Biochemist: The starting design is a 94-residue minibinder against a bacterial Sel1 repeat family protein.

Target: MTPEQFGKQEALPAGTPPSLAAMWHDKQNDWKAAHEAAQDDDSRDGAWVHAYLHRKEGDIGNAHYWYARAGKEPYAGSLDEEWCSITAVLLNR

Starting design: MNKEEFKKIVEEVRKSNEEELEEILDEIDDDFIDFMIFLLENADPGEIKSLFPGSSEEPVSRLLEFIYQKLVERAKKGEIPIEAVEIIEELFFQ

The two are predicted to dock like this:
Amino acid sequence: MTPEQFGKQEALPAGTPPSLAAMWHDKQNDWKAAHEAAQDDDSRDGAWVHAYLHRKEGDIGNAHYWYARAGKEPYAGSLDEEWCSITAVLLNR
Amino acid sequence: MNKEEFKKIVEEVRKSNEEELEEILDEIDDDFIDFMIFLLENADPGEIKSLFPGSSEEPVSRLLEFIYQKLVERAKKGEIPIEAVEIIEELFFQ
């Protein structure tokens, strides 16, 4: 499944990991639901998605905090490129 | 440093562009960081948050990142308790 196919799903399958669920909610323009899903995931993948969501909203200091927790460098490309990059990695978990 | 001087620096940050922000951050000294530590140890969470209007927006959130990094440095040297770092995390890095 590609990130594009994933983002076009009408609903999330049962058992979708919280970090993937956050990326789907973000693609539906539900930043609040995306952020809540990321907040409830204390893994490195949850922190990674959390960082992206704060970068998207412009809270750059908060984003850098969460990138560090994820063990990732802040993403330098567009928000759309980051969404695709993160979603592709999480789909291959 | 006193609360009024502290608030003026935060307001300068809030109104700054990128070049101005870098200049302000370069001039932040130990007196500013010491006052932040005093606040984290002595003030209500609500009072602390009220001193950072626009904390979710770029210039102020970058100031908070800068402060956070300075606090982590001091905690690593044993100069302040880890609890001060935990308070700023709970208030601003959610």
């Amino acid at each position: 499944m590609t990130p594009e196919q994933f983002g076009k799903q009408e609903a999330l399958p049962a058992g979708t990991p919280p970090s993937l669920a956050a990326m789907w909610h973000d693609k539906q323009n539900d930043w609040k639901a995306a952020h809540e899903a990321a907040q409830d995931d204390d893994s490195r993948d949850g922190a990674w998605v959390h960082a992206y969501l704060h970068r998207k909203e412009g809270d750059i200091g908060n984003a850098h905090y969460w990138y560090a927790r994820a063990g990732k460098e802040p993403y330098a490309g567009s928000l759309d490129e980051e969404w695709c990059s993160i979603t592709a990695v999480l789909l291959n978990r | 440093m006193n609360k009024e001087e502290f608030k003026k620096i935060v307001e300068e940050v809030r109104k700054s562009n990128e070049e101005e922000l870098e200049e302000i951050l370069d001039e932040i000294d130990d007196d500013f960081i010491d006052f932040m530590i005093f606040l984290l140890e002595n003030a209500d969470p609500g009072e602390i948050k009220s001193l950072f209007p626009g904390s979710s927006e770029e210039p102020v959130s970058r100031l908070l990142e800068f402060i956070y990094q300075k606090l982590v440095e001091r905690a690593k040297k044993g100069e302040i308790p880890i609890e001060a770092v935990e308070i700023i995390e709970e208030l601003f890095f959610q």

How does it sit?

Structural biologist: Its fifth helix lies against target D59, I60, G61, H64 and Y65. Its sixth helix also meets Y65, and its tail reaches target N62, H35, Q39 and H50. Nothing here is assayed; all structures and effects on binding are predictions. Each variant is compared with the parent, the best design so far.

Biochemist: Binder F93, in the tail, rests on target G61, N62 and Y65. By your best estimate, does F93I strengthen, weaken or preserve binding?

Structural biologist: Weakens it greatly, by this estimate. No reliable bound arrangement emerges. A branched isoleucine probably cannot cover that surface as a flat ring does.

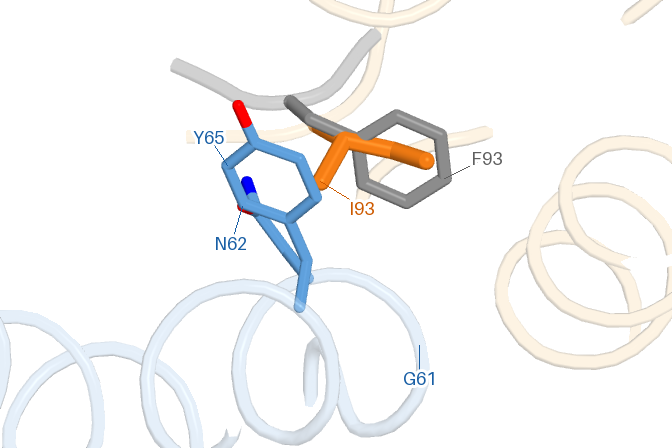
F93I overlaid on the parent's pose, with the old side chain gray, the new one orange and target G61, N62 and Y65 blue. The close-ups each come from a single predicted structure, whose polar contacts are dashed; only those that persist from model to model count as bonds in the text.

Biochemist: Binder E65, in helix 5, touches target G61 and hydrogen-bonds to H64. Suppose E65K were present. Would this be a poorer binder?

Structural biologist: Yes, a far poorer one in the prediction, with no dependable docking. Lysine may be unable to replace that bond, and its positive charge may suit the histidine badly.

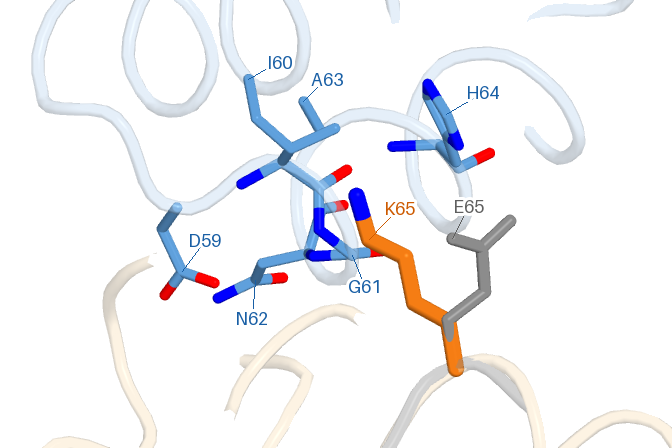
E65K superimposed on the parent's pose, beside target residues D59 through H64.

Biochemist: Binder S61, also in helix 5, hydrogen-bonds to target D59 and the backbone of I60 and G61. Your verdict on S61Y: tighter, looser or the same?

Structural biologist: Much looser, as modelled, and its placement becomes uncertain. Tyrosine is probably too large for a spot where serine tucks against the target backbone.

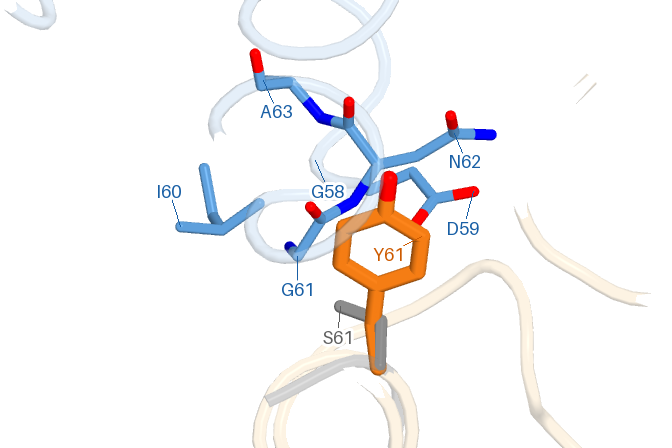
S61Y overlaid on the parent's pose, with target residues G58 through A63.

Biochemist: The backbone of the binder's terminal Q94 hydrogen-bonds to target H35, Q39 and H50. Is Q94H worth synthesizing for tighter binding?

Structural biologist: No, it is predicted to bind far worse, with no convincing complex. Histidine has the same backbone atoms, so those contacts don't explain the loss.

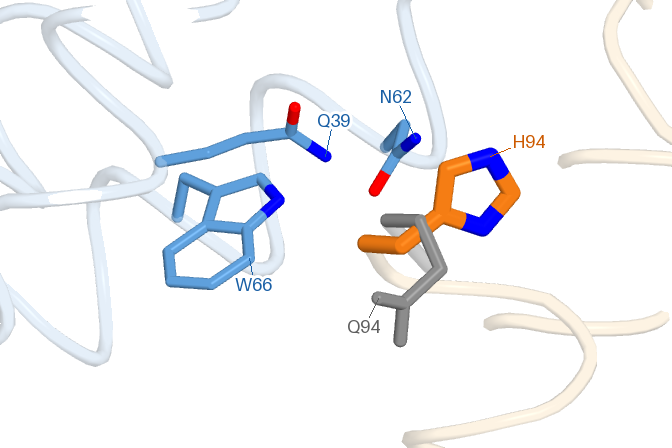
Q94H with target Q39, N62 and W66.

Biochemist: Binder E58, in helix 5, leans on target I60. If the binder carried E58A, would binding get stronger?

Structural biologist: Yes, it is expected to, and this becomes the parent. Alanine only grazes target G58 and I60, so the benefit may come from removing a larger, charged group beside a hydrophobic side chain.

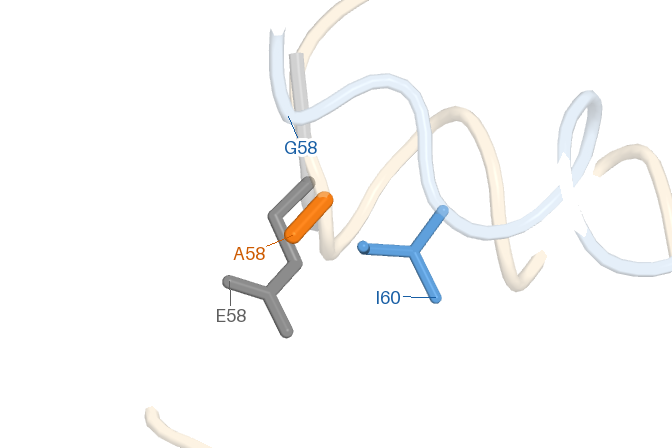
E58A with target G58 and I60.

Biochemist: Starting from that lightly touching alanine, which direction does binding move with A58L?

Structural biologist: Sharply downward, by the calculation. The binder finds no trustworthy position, perhaps because leucine's branched end needs more room than is available.

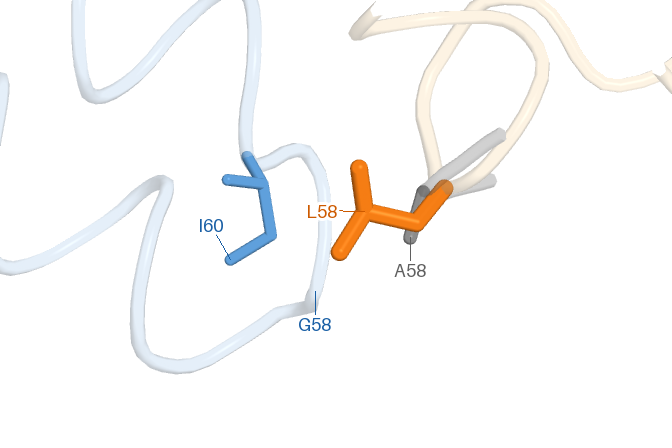
A58L laid onto the parent's pose, near target G58 and I60.

Biochemist: Binder S56, in the loop before helix 5, just brushes target G58 and D59. Would you estimate that S56K strengthens, weakens or preserves binding?

Structural biologist: Strengthens it, by this estimate, so K56 joins A58 in the parent. Lysine settles against target D59, plausibly helped by its longer reach and opposite charge.

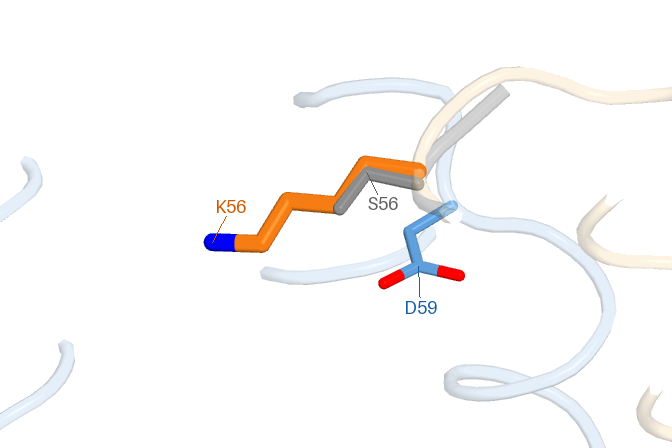
S56K with target D59.

Biochemist: In this parent, binder S61 bonds to target D59 and the G61 backbone. Would S61Q make a poorer binder?

Structural biologist: Yes, a much poorer one is predicted, without a credible bound pose. Glutamine can form hydrogen bonds too, so its failure alongside tyrosine suggests that size is the constraint.

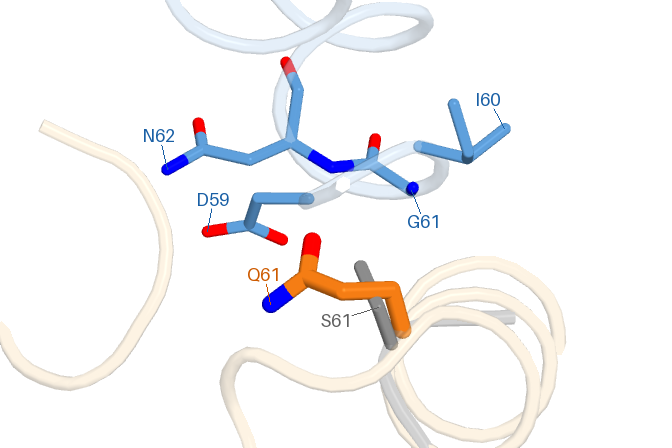
S61Q superimposed on the parent's pose, with target D59, I60, G61 and N62.

Biochemist: Binder E89, in helix 6, lies against target Y65 and now hydrogen-bonds to it. Is E89G tighter, looser or the same?

Structural biologist: Far looser, as computed, with no well-defined complex. Glycine removes the side chain that meets the tyrosine and may also destabilize the helix.

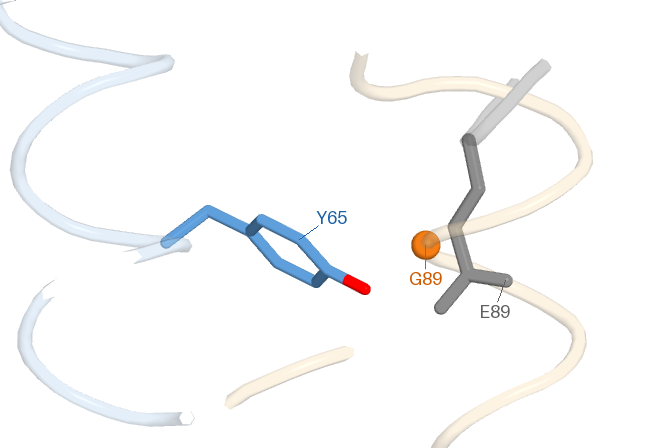
E89G with target Y65.

Biochemist: Binder E65 still contacts target G61 and bonds to H64. Is E65F worth making if I want tighter binding?

Structural biologist: Yes, likely worth it: the predicted gain is large, and F65 is carried forward. The ring gives up the hydrogen bond but covers target G61, H64 and Y65. Binder S61 also gains a bond to the target's N62 backbone, and binder R62 meets target I60. Unlike glutamate or lysine, phenylalanine offers a flat, nonpolar face, which probably suits a patch made of glycine and two rings.

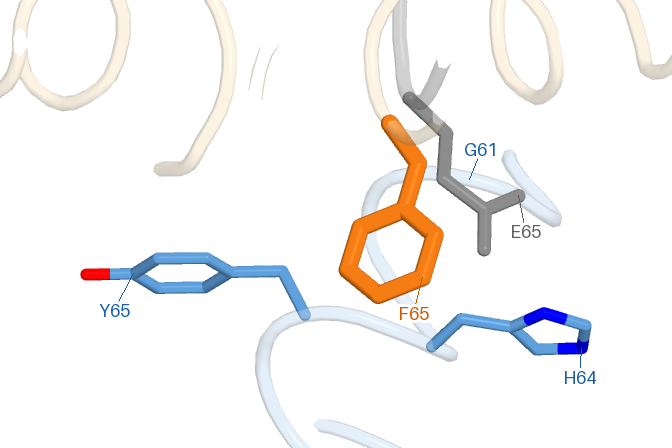
E65F with target G61, H64 and Y65.

Biochemist: Binder F93 still sits on target G61, N62 and Y65. With F93Y, would binding get stronger?

Structural biologist: No, modelled binding weakens substantially. Tyrosine keeps target N62 and Y65 but loses G61. The new contacts of binder S61 and R62 vanish, as does the bond from binder E89 to target Y65. The added hydroxyl may shift the ring and unsettle the wider interface.

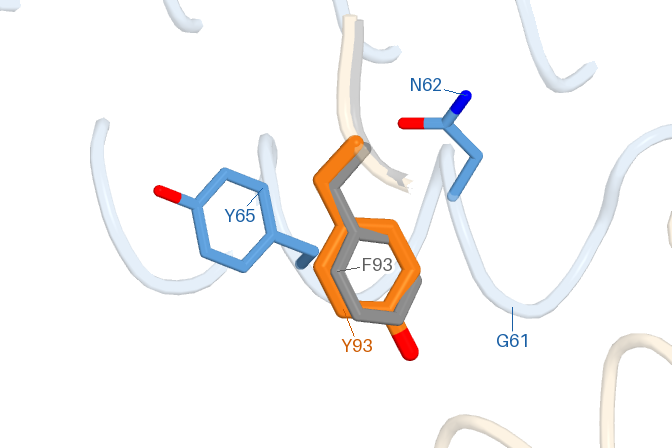
F93Y with target G61, N62 and Y65.

Biochemist: With F65 in the parent, binder A58 rests against target I60. Which way does A58L move binding now?

Structural biologist: Steeply downward again, in the prediction. Leucine touches I60, but binder S61 loses its bonds to target D59 and N62, and binder R62 leaves I60. The extra bulk seems to push the helix out of position.

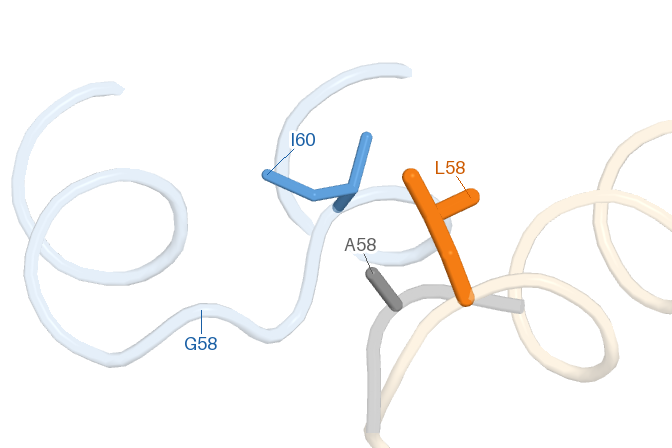
A58L with target G58 and I60.

Biochemist: Binder E57, in the loop, only skims target G58. What is your estimate for E57P: stronger, weaker or preserved binding?

Structural biologist: Weaker, by this estimate. Proline makes no lasting target contact, binder K56 leaves target D59, and binder F92 loses a backbone hydrogen bond to target N62. Proline's rigidity may distort the loop.

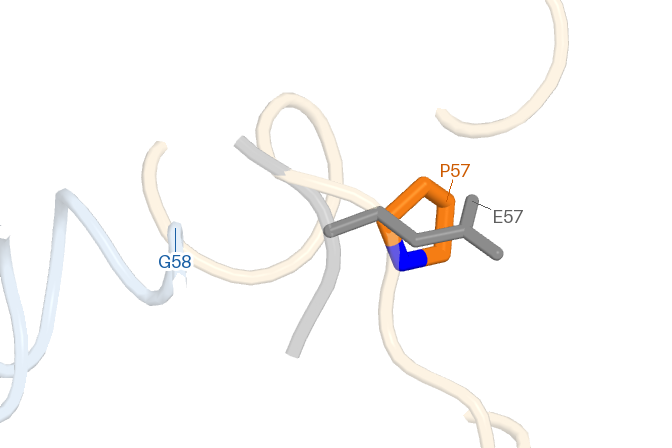
E57P with target G58.

Biochemist: Binder R62, in helix 5, lies on target I60. Suppose it became leucine. Would R62L be a poorer binder?

Structural biologist: No, it is predicted to be about as good, and the parent keeps arginine. Leucine also contacts I60, suggesting that nonpolar contact matters more here than charge.

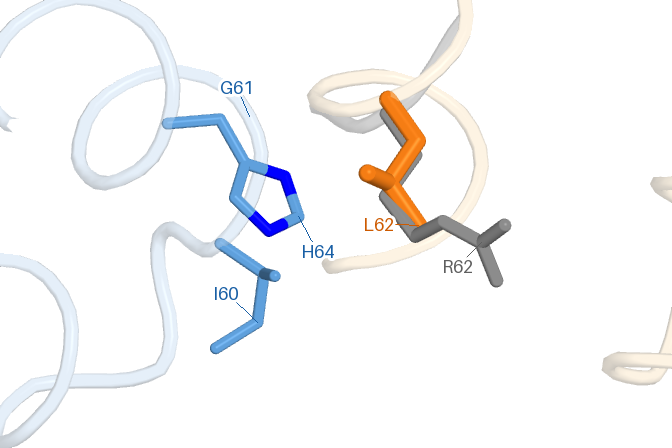
R62L with target I60, G61 and H64.

Biochemist: Binder K56 sits against target D59. What is the verdict on K56G?

Structural biologist: Looser, as modelled. Glycine hardly reaches target G58 and D59, and the backbone bond from binder F92 to target N62 disappears. Like serine, it lacks the length and charge that probably help lysine.

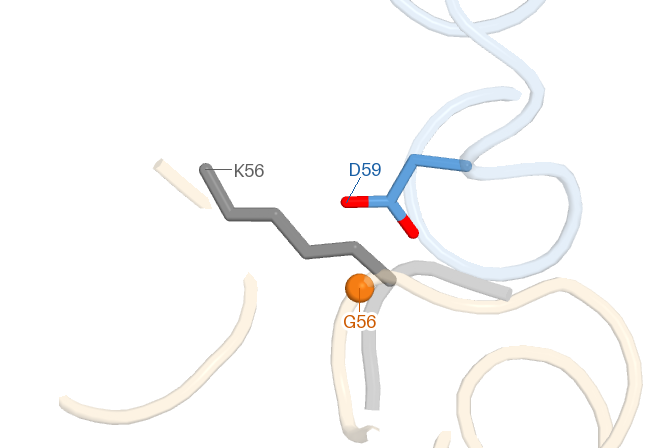
K56G with target D59.

Biochemist: Binder L51, in helix 4, has no consistent contact with the target. Is L51F worth synthesizing for tighter binding?

Structural biologist: Probably not; predicted binding looks unchanged, and leucine stays. Phenylalanine doesn't engage the target either, presumably because the position lies outside the interface.

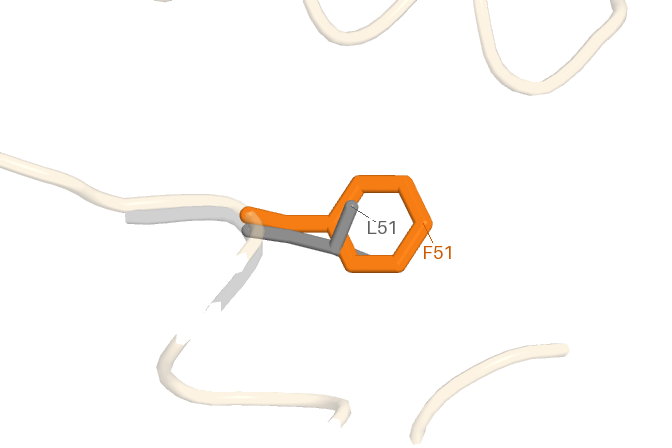
L51F, with no target residue near enough to draw.

Biochemist: Which design comes out best overall?

Structural biologist: The one carrying S56K, E58A and E65F. It is predicted to bind far better than the start, with a confidently modelled interface.

Its sequence: MNKEEFKKIVEEVRKSNEEELEEILDEIDDDFIDFMIFLLENADPGEIKSLFPGSKEAPVSRLLFFIYQKLVERAKKGEIPIEAVEIIEELFFQ

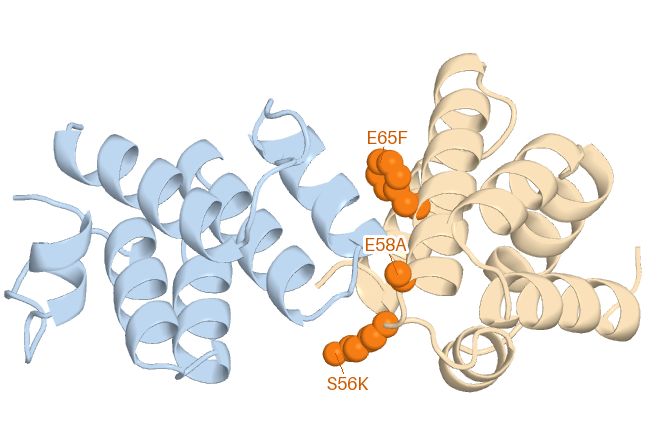
The final complex, with the target pale blue, the binder pale orange and the side chains that differ from the start as orange spheres.

Biochemist: So what does this target want from a binder?

Structural biologist: The predictions favor phenylalanines at binder positions 65 and 93, both covering target G61 and Y65. Binder Y68, never varied, and E89 also meet that tyrosine, with E89 supplying a hydrogen bond. They favor small residues where helix 5 approaches closely: alanine at 58 against target I60, and serine at 61 bonding to target D59 and the neighboring backbone. Lysine at binder 56 suits the acidic D59, and glutamine is preferred over histidine at 94, whose backbone bonds to target H35, Q39 and H50. Binder position 62 accepts arginine or leucine.

They argue against bulk at binder 58 or 61, lysine at 65, isoleucine or even tyrosine at 93, glycine at 56 or 89, and proline at 57.